Student: The target is an ArsC family transcriptional regulator: MLKFYGIKNCNSVKKAMDYLNSKQIEFEFLDIKKLDEETLDFWLSKRSVLELVNTAGMSARKLGLNKEKLQNLSQDEIKVMILQNPTLIKRPLIVKDDEVFIAKEYESF
The starting binder is a nanobody: QLQLVESGGGLVQAGGSMRLSCAASRNVYNYVVGWHRQAPGKQRELVAKIIQHRIRYADSVKGRFTISRDNTKNTVYLQMNSLKVEDTAVYYCAARQLLEEPYYWGQGTQVTVSS

In silico complex, binder last:
């Protein structure tokens, strides 16, 4: 069963759930705002921070985060930042067969 | 505005131990707090840093130095064991919030390790 991380009332999340439902793919919805460190460590073991973080969104804008600043953070600083601001992660994030898929990548399912 | 005050420096013989304290004017759990040192004629270098529960050390001090924090006292410590003459330097406490520049710096405390 897929683990589907997102925020309810997010247009990109709704679109992804509609796609999975149309393909009769079962998934467990998980609130990304409740992200814990063990889960984040797993995601980072599969994808880079540059792939996972949305530097163009509102969350990044509020923090003054851009790609250059993100590349200059240590991995510990990155984890603190993401755990305090989990909406920085591109949505949806889907775990399927121990792999991590982000944003529109679910369209290959 | 964050203020940082170092204490605990002094003269110690090689092989000895010393603990430095960095008292902050407010809680620094969410700050990147680091100990830096500058030996005569050398560039300032990071020795250890802490943010929340995450800790990093310079290779030259791993296994000998320990950074820790007491949030009830707003204080960050550097326990220095097995001191070497090469550890002689002015030690500075510095802190910053994530994504912010510049660091807030203390005035420094001298550590002198004699043979």
């Amino acid at each position: 069963m897929l683990k589907f991380y997102g925020i309810k009332n997010c247009n990109s999340v709704k679109k992804a759930m509609d796609y999975l439902n149309s393909k009769q793919i079962e998934f467990e919805f998980l609130d990304i705002k409740k992200l814990d460190e063990e889960t984040l460590d797993f995601w980072l073991s599969k994808r880079s921070v540059l792939e996972l973080v949305n530097t163009a969104g509102m969350s990044a804008r509020k923090l003054g985060l851009n790609k250059e600043k993100l590349q200059n953070l240590s991995q510990d600083e990155i984890k603190v930042m993401i755990l305090q601001n989990p909406t920085l992660i591109k949505r949806p994030l889907i775990v399927k067969d121990d792999e991590v898929f982000i944003a529109k990548e679910y369209e290959s399912f | 505005q964050l203020q940082l005050v170092e204490s605990g420096g002094g003269l110690v013989q090689a092989g000895g131990s010393m603990r430095l304290s960095c008292a902050a004017s407010r809680n620094v759990y969410n700050y990147v707090v680091g100990w830096h040192r500058q030996a005569p004629g050398k560039q300032r270098e990071l020795v250890a840093k802490i943010i929340q529960h995450r800790i990093r050390y310079a290779d030259s001090v791993k296994g000998r130095f320990t950074i820790s924090r007491d949030n009830t006292k707003n204080t960050v410590y550097l326990q220095m064991n097995s001191l070497k003459v090469e550890d002689t330097a002015v030690y500075y406490c510095a802190a910053r919030q994530l994504l912010e520049e510049p660091y807030y710096w203390g005035q420094g405390t001298q550590v002198t390790v004699s043979s």

Tutor: Every structure and every effect on binding discussed here is a computational prediction, not a measurement.

Student: Numbering sequentially along each chain, take R54Q in the binder's CDR2. Would this mutant be preferred over the starting design for engaging the target?

Tutor: R54 has no contacts we can trust, because the starting design cannot be placed reliably on the target. No, the start is predicted to bind better, and it stays as the current lead. The mutant has no dependable placement either, so contacts cannot explain the difference.

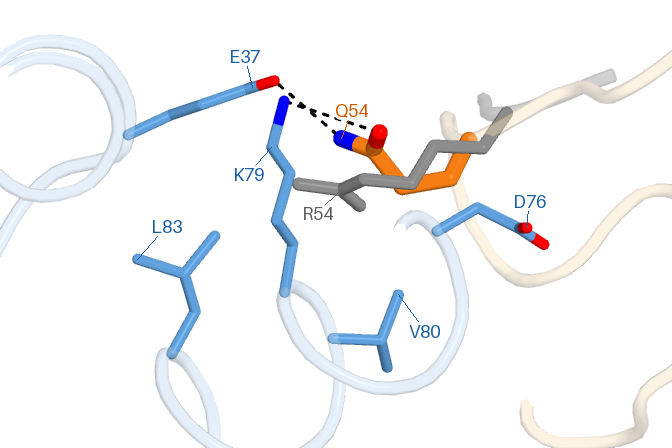
R54Q is shown with the old side chain in gray, the new one in orange, and target residues E37, D76, K79, V80 and L83 in blue. Throughout, dashed lines are the polar contacts of just the one model drawn; the description keeps to bonds found in a majority of the models.

Student: Would you expect R54Y, replacing that same arginine, to help the binder engage the target?

Tutor: Yes, it should help greatly, and this mutant becomes the current lead. The binder now takes up a defined position, with Y54 hydrogen bonding to target E37 and resting against E37, D76, K79 and V80. Tyrosine probably suits this mixed surface because its ring can cover valine and the carbon portions of charged side chains while its hydroxyl reaches a carboxylate.

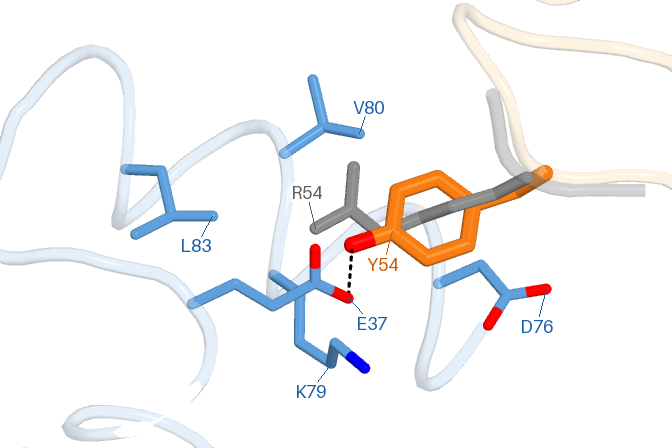
R54Y is shown beside target residues E37, D76, K79, V80 and L83.

Student: Does Y54K favour binding or disfavour it?

Tutor: It replaces the ring lying against target D76, K79 and V80, along with the hydroxyl bonded to E37. The prediction is that it strongly disfavours binding, so Y54 stays. The mutant has no reliable binding mode. Lysine might look attractive near acidic residues, but a flexible charged chain apparently cannot stand in for the broad ring.

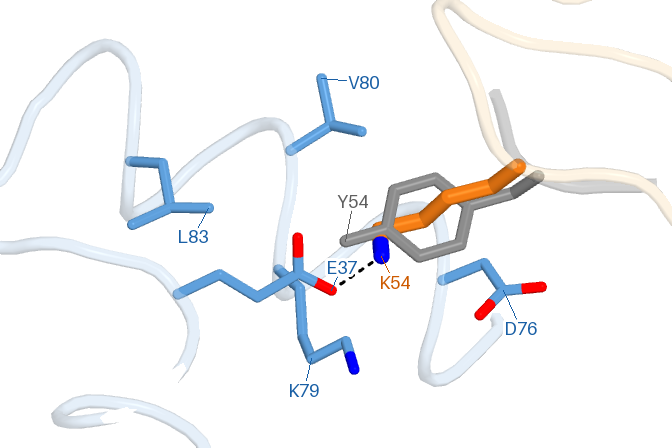
Y54K is shown beside target residues E37, D76, K79, V80 and L83.

Student: Tell me what Y54L does to affinity for the target.

Tutor: The same tyrosine contacts, including the bond to target E37, are at stake. Predicted affinity falls sharply, and the current lead is unchanged. Again the binder's placement becomes uncertain. Hydrophobicity alone seems insufficient here, since leucine lacks tyrosine's reach, flat face and polar tip.

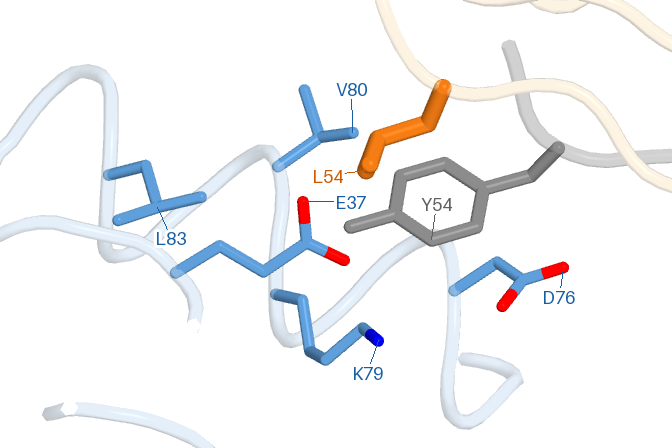
Y54L is shown with target residues E37, D76, K79, V80 and L83.

Student: Can you tell me whether L98I, in the binder's CDR3, improves or worsens binding?

Tutor: L98 sits against target E77, V80 and M81. The substitution improves predicted binding, so the current lead now carries R54Y+L98I. I98 still touches E77 and V80 but meets target L73 in place of M81, and binder K49 loses its salt bridge to E77. Isoleucine branches closer to the backbone and may fit this surface better, though the contacts alone do not clearly explain the gain.

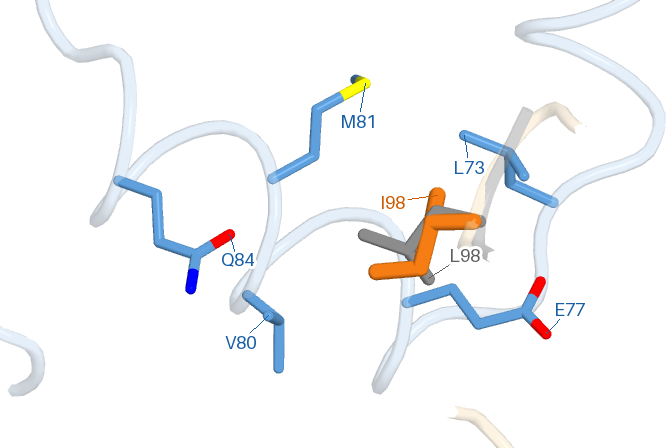
L98I is shown with target residues L73, E77, V80, M81 and Q84.

Student: With I98 in place, would Y54R be preferred over the current lead?

Tutor: Y54 still bonds to target E37 and lies against it, D76, K79 and V80. No, the current lead is predicted to bind better. Arginine now has a defined position, forming a salt bridge with E37 and touching D76 and V80, but the K79 contact is gone. The charge pairing probably fails to make up for the ring's packing.

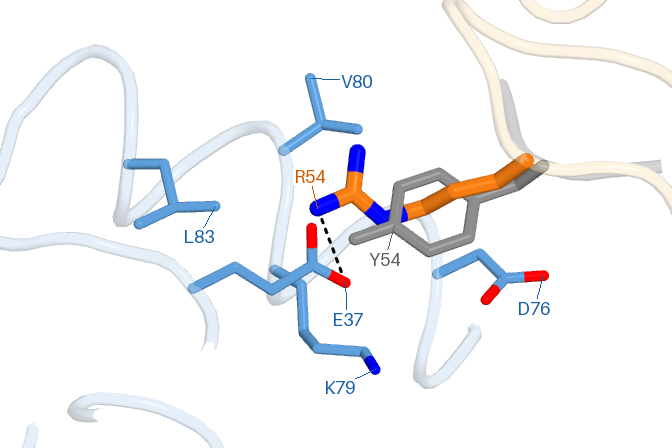
Y54R is shown with target residues E37, D76, K79, V80 and L83.

Student: Would you expect I98H to help the binder engage the target?

Tutor: I98 nestles against target L73, E77 and V80. No, histidine should hinder engagement severely, and I98 is kept. No trustworthy arrangement of the complex emerges. A flat, polar ring is probably a poor match for a spot that accommodates the aliphatic side chains of leucine and isoleucine.

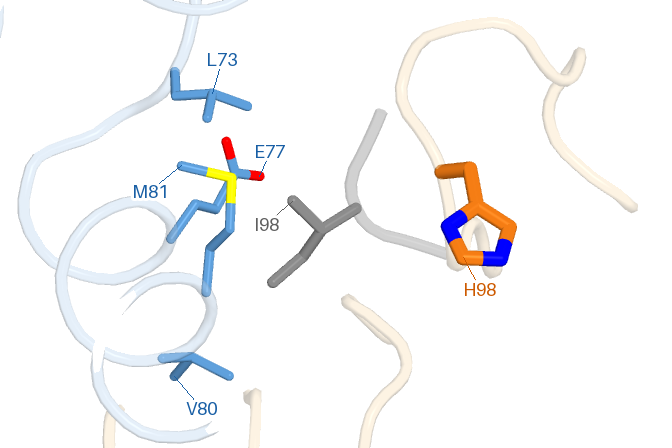
I98H is laid onto the earlier design's pose, with target residues L73, E77, V80 and M81.

Student: Does L99I, at the next CDR3 position, favour binding or disfavour it?

Tutor: L99 reaches a largely hydrophobic patch made of target L63, L65, K69, L73 and M81. The substitution is predicted to disfavour binding, so L99 stays. I99 keeps L63, L65 and M81 but loses K69 and L73. Leucine, which branches farther from the backbone, seems to span this patch better. The same exchange can thus have opposite effects at adjacent positions.

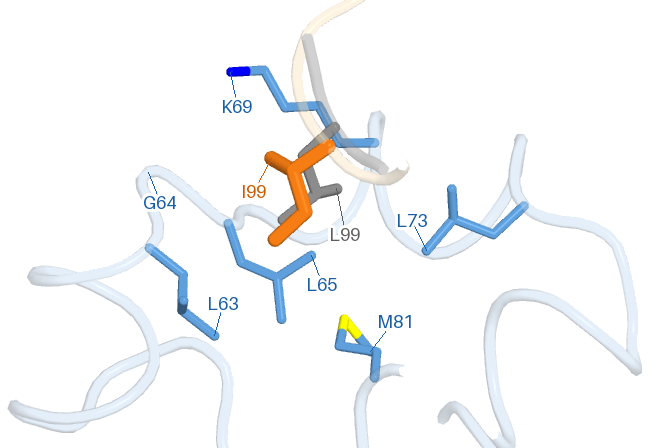
L99I is shown with target residues L63, L65, K69, L73 and M81.

Student: What does L99D do to affinity for the target?

Tutor: It removes the leucine from that same patch of target leucines, M81 and K69. Computed affinity drops steeply, and the current lead stands. The mutant cannot be positioned with any certainty. Burying a short, charged side chain among hydrophobic residues is likely costly, even with a lysine nearby.

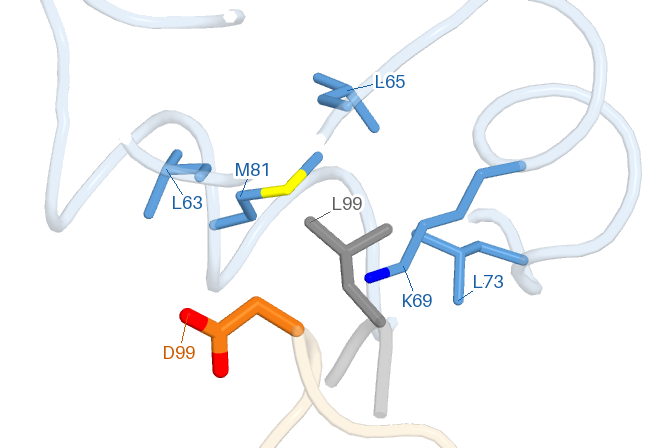
L99D is shown with target residues L63, L65, K69, L73 and M81.

Student: Can you tell me whether N30L, in the binder's CDR1, improves or worsens binding?

Tutor: N30 makes a hydrogen bond to target Q84. The substitution worsens modelled binding, so N30 is retained. L30 makes no consistent contact with the target. Its side chain cannot hydrogen bond, so it probably gives up a polar interaction without gaining any packing in return.

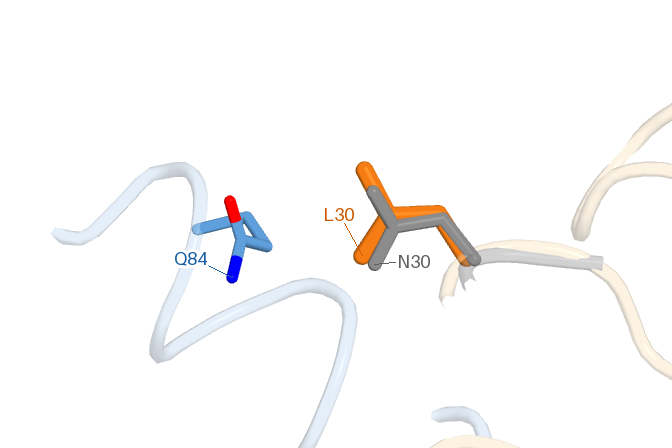
N30L is shown with target residue Q84.

Student: Would the I51L mutant, in CDR2, be preferred over the current lead?

Tutor: Binder I51 touches target V80. Yes, the mutant is predicted to bind better, and the current lead becomes I51L+R54Y+L98I. L51 keeps V80 and also reaches target E77. Moving the branch outward probably lets an equally hydrophobic side chain cover more of this helix.

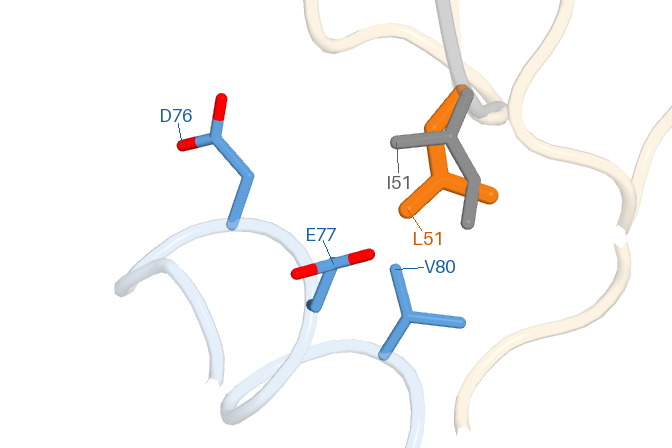
I51L is shown with target residues D76, E77 and V80.

Student: Now that L51 is present, would you expect L99I to help?

Tutor: L99 still contacts target L63, L65, K69, L73 and M81. No, isoleucine should hinder engagement, and leucine stays. This time I99 holds on to K69 as well as L63, L65 and M81, but again misses L73. That shared loss suggests that reaching L73 is part of leucine's advantage.

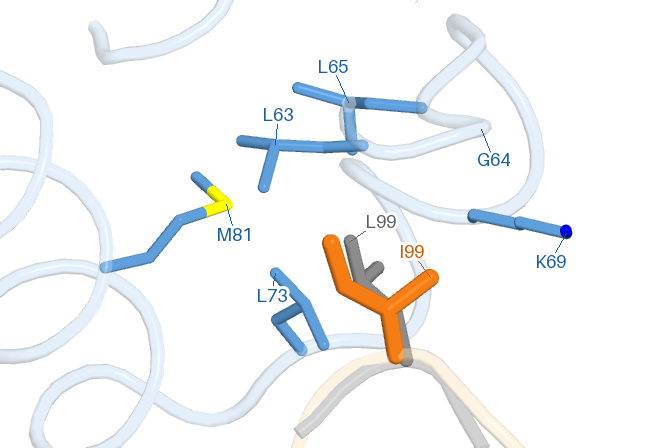
L99I is shown beside target residues L63, L65, K69, L73 and M81.

Student: Does Y54L favour or disfavour binding in this background?

Tutor: Here Y54 hydrogen bonds to target E37 and leans on D76, K79 and V80. Leucine is predicted to disfavour binding, so it is not carried forward. The binder keeps a defined position this time, but L54 touches only D76. The setback is less severe than before, perhaps because the binder's L51 and I98 now support the interface better.

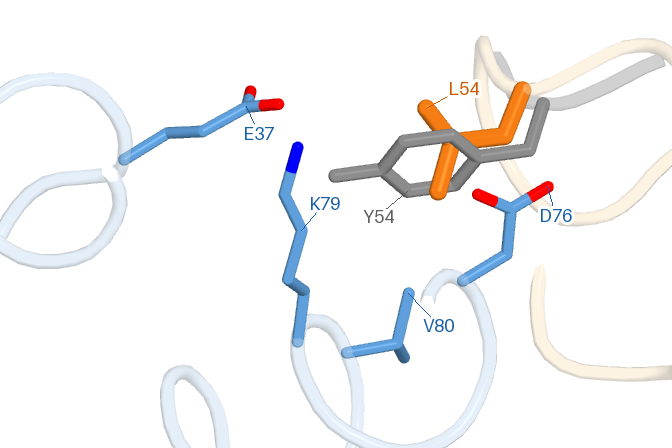
Y54L is shown with target residues E37, D76, K79 and V80.

Student: Tell me what Y54E does to affinity.

Tutor: The tyrosine being replaced bridges target E37, D76, K79 and V80. Expected affinity is far lower, and Y54 remains. The mutant has no credible placement on the target. Besides removing the ring, glutamate would bring a negative charge close to E37 and D76, and that repulsion probably outweighs any attraction to K79.

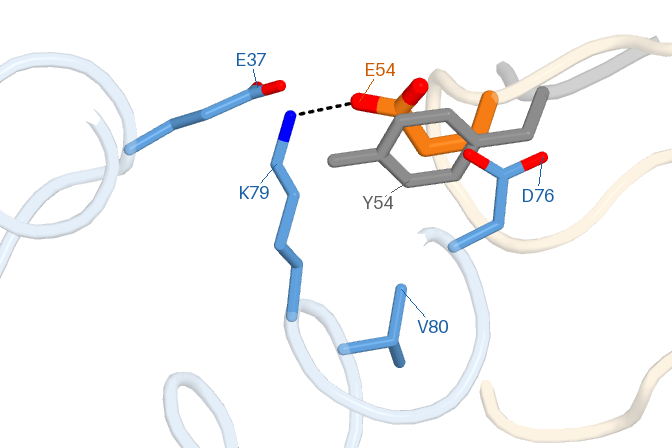
Y54E is shown with target residues E37, D76, K79 and V80.

Student: Does Y54R improve or worsen binding when both L51 and I98 are present?

Tutor: It starts from the same tyrosine, bonded to target E37 and set against D76, K79 and V80. It worsens predicted binding, leaving the current lead in place. R54 again forms a salt bridge with E37 and touches D76 and V80 without K79. Binder H53 also loses its hydrogen bond to E37. Arginine seems to pack less fully, and here it may also disturb its neighbour.

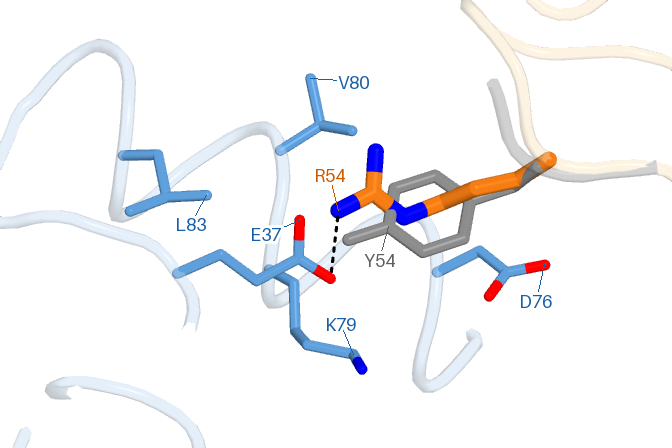
Y54R is shown beside target residues E37, D76, K79, V80 and L83.

Student: Would N30H be preferred over the current lead for engaging the target?

Tutor: Binder N30 still has its hydrogen bond to target Q84. No, the current lead is expected to bind better. H30 also bonds to Q84, so the contacts do not explain the difference. Asparagine's smaller size may simply suit the site better.

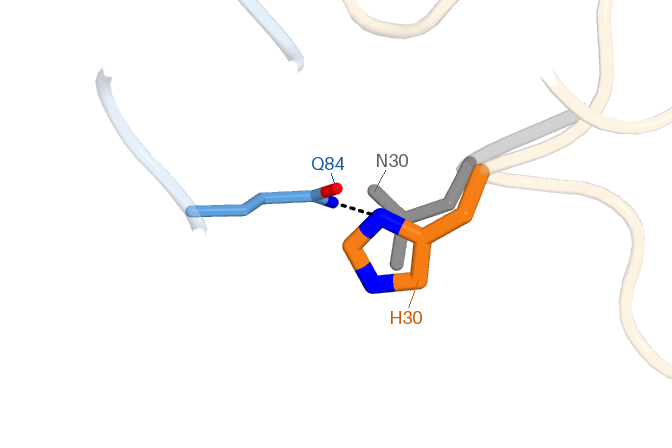
N30H is shown with target residue Q84.

Student: Which design comes out best overall?

Tutor: The one carrying I51L+R54Y+L98I: QLQLVESGGGLVQAGGSMRLSCAASRNVYNYVVGWHRQAPGKQRELVAKILQHYIRYADSVKGRFTISRDNTKNTVYLQMNSLKVEDTAVYYCAARQILEEPYYWGQGTQVTVSS

It is predicted to bind far better than the start, although confidence in its modelled interface is only moderate.

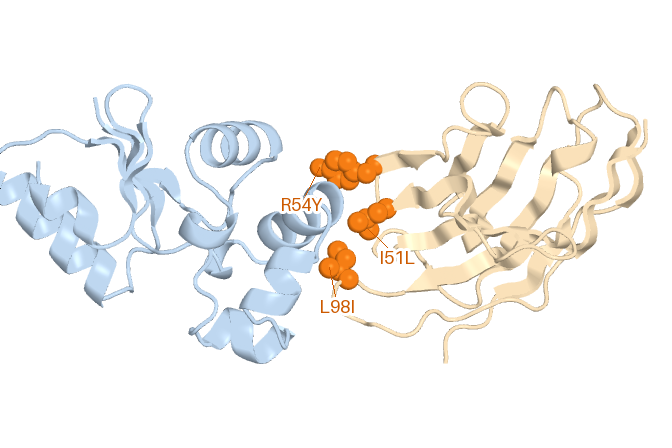
The whole final complex is shown with the target in pale blue, the binder in pale orange, and the side chains changed by I51L+R54Y+L98I as orange spheres.

Student: What does this target want from a binder?

Tutor: The predictions favour close packing on a mostly helical surface around target E77 and V80, with polar partners for its acidic residues. At binder position 54 they favour tyrosine, whose ring covers target D76, K79 and V80 while its hydroxyl bonds to E37. They prefer leucine at 51 and isoleucine at 98, both against target E77 and V80, and leucine at 99 for the patch of target L63, L65, K69, L73 and M81. At 30 they prefer asparagine, bonded to target Q84.

Other binder residues complete the modelled interface, though no substitution tests them. H53 hydrogen bonds to target E37, R56 and R96 form salt bridges with target D76 and E77 respectively, V32 touches target E77, and Q52 touches target V80.

The predictions argue against replacing the ring at 54 with a charged, amide or aliphatic side chain, even one that offers a salt bridge. They also argue against histidine at 98, aspartate at 99, and leucine or histidine at 30. Nor do they treat leucine and isoleucine as interchangeable: at 51, 98 and 99, they favour the branching that appears to fit each local surface.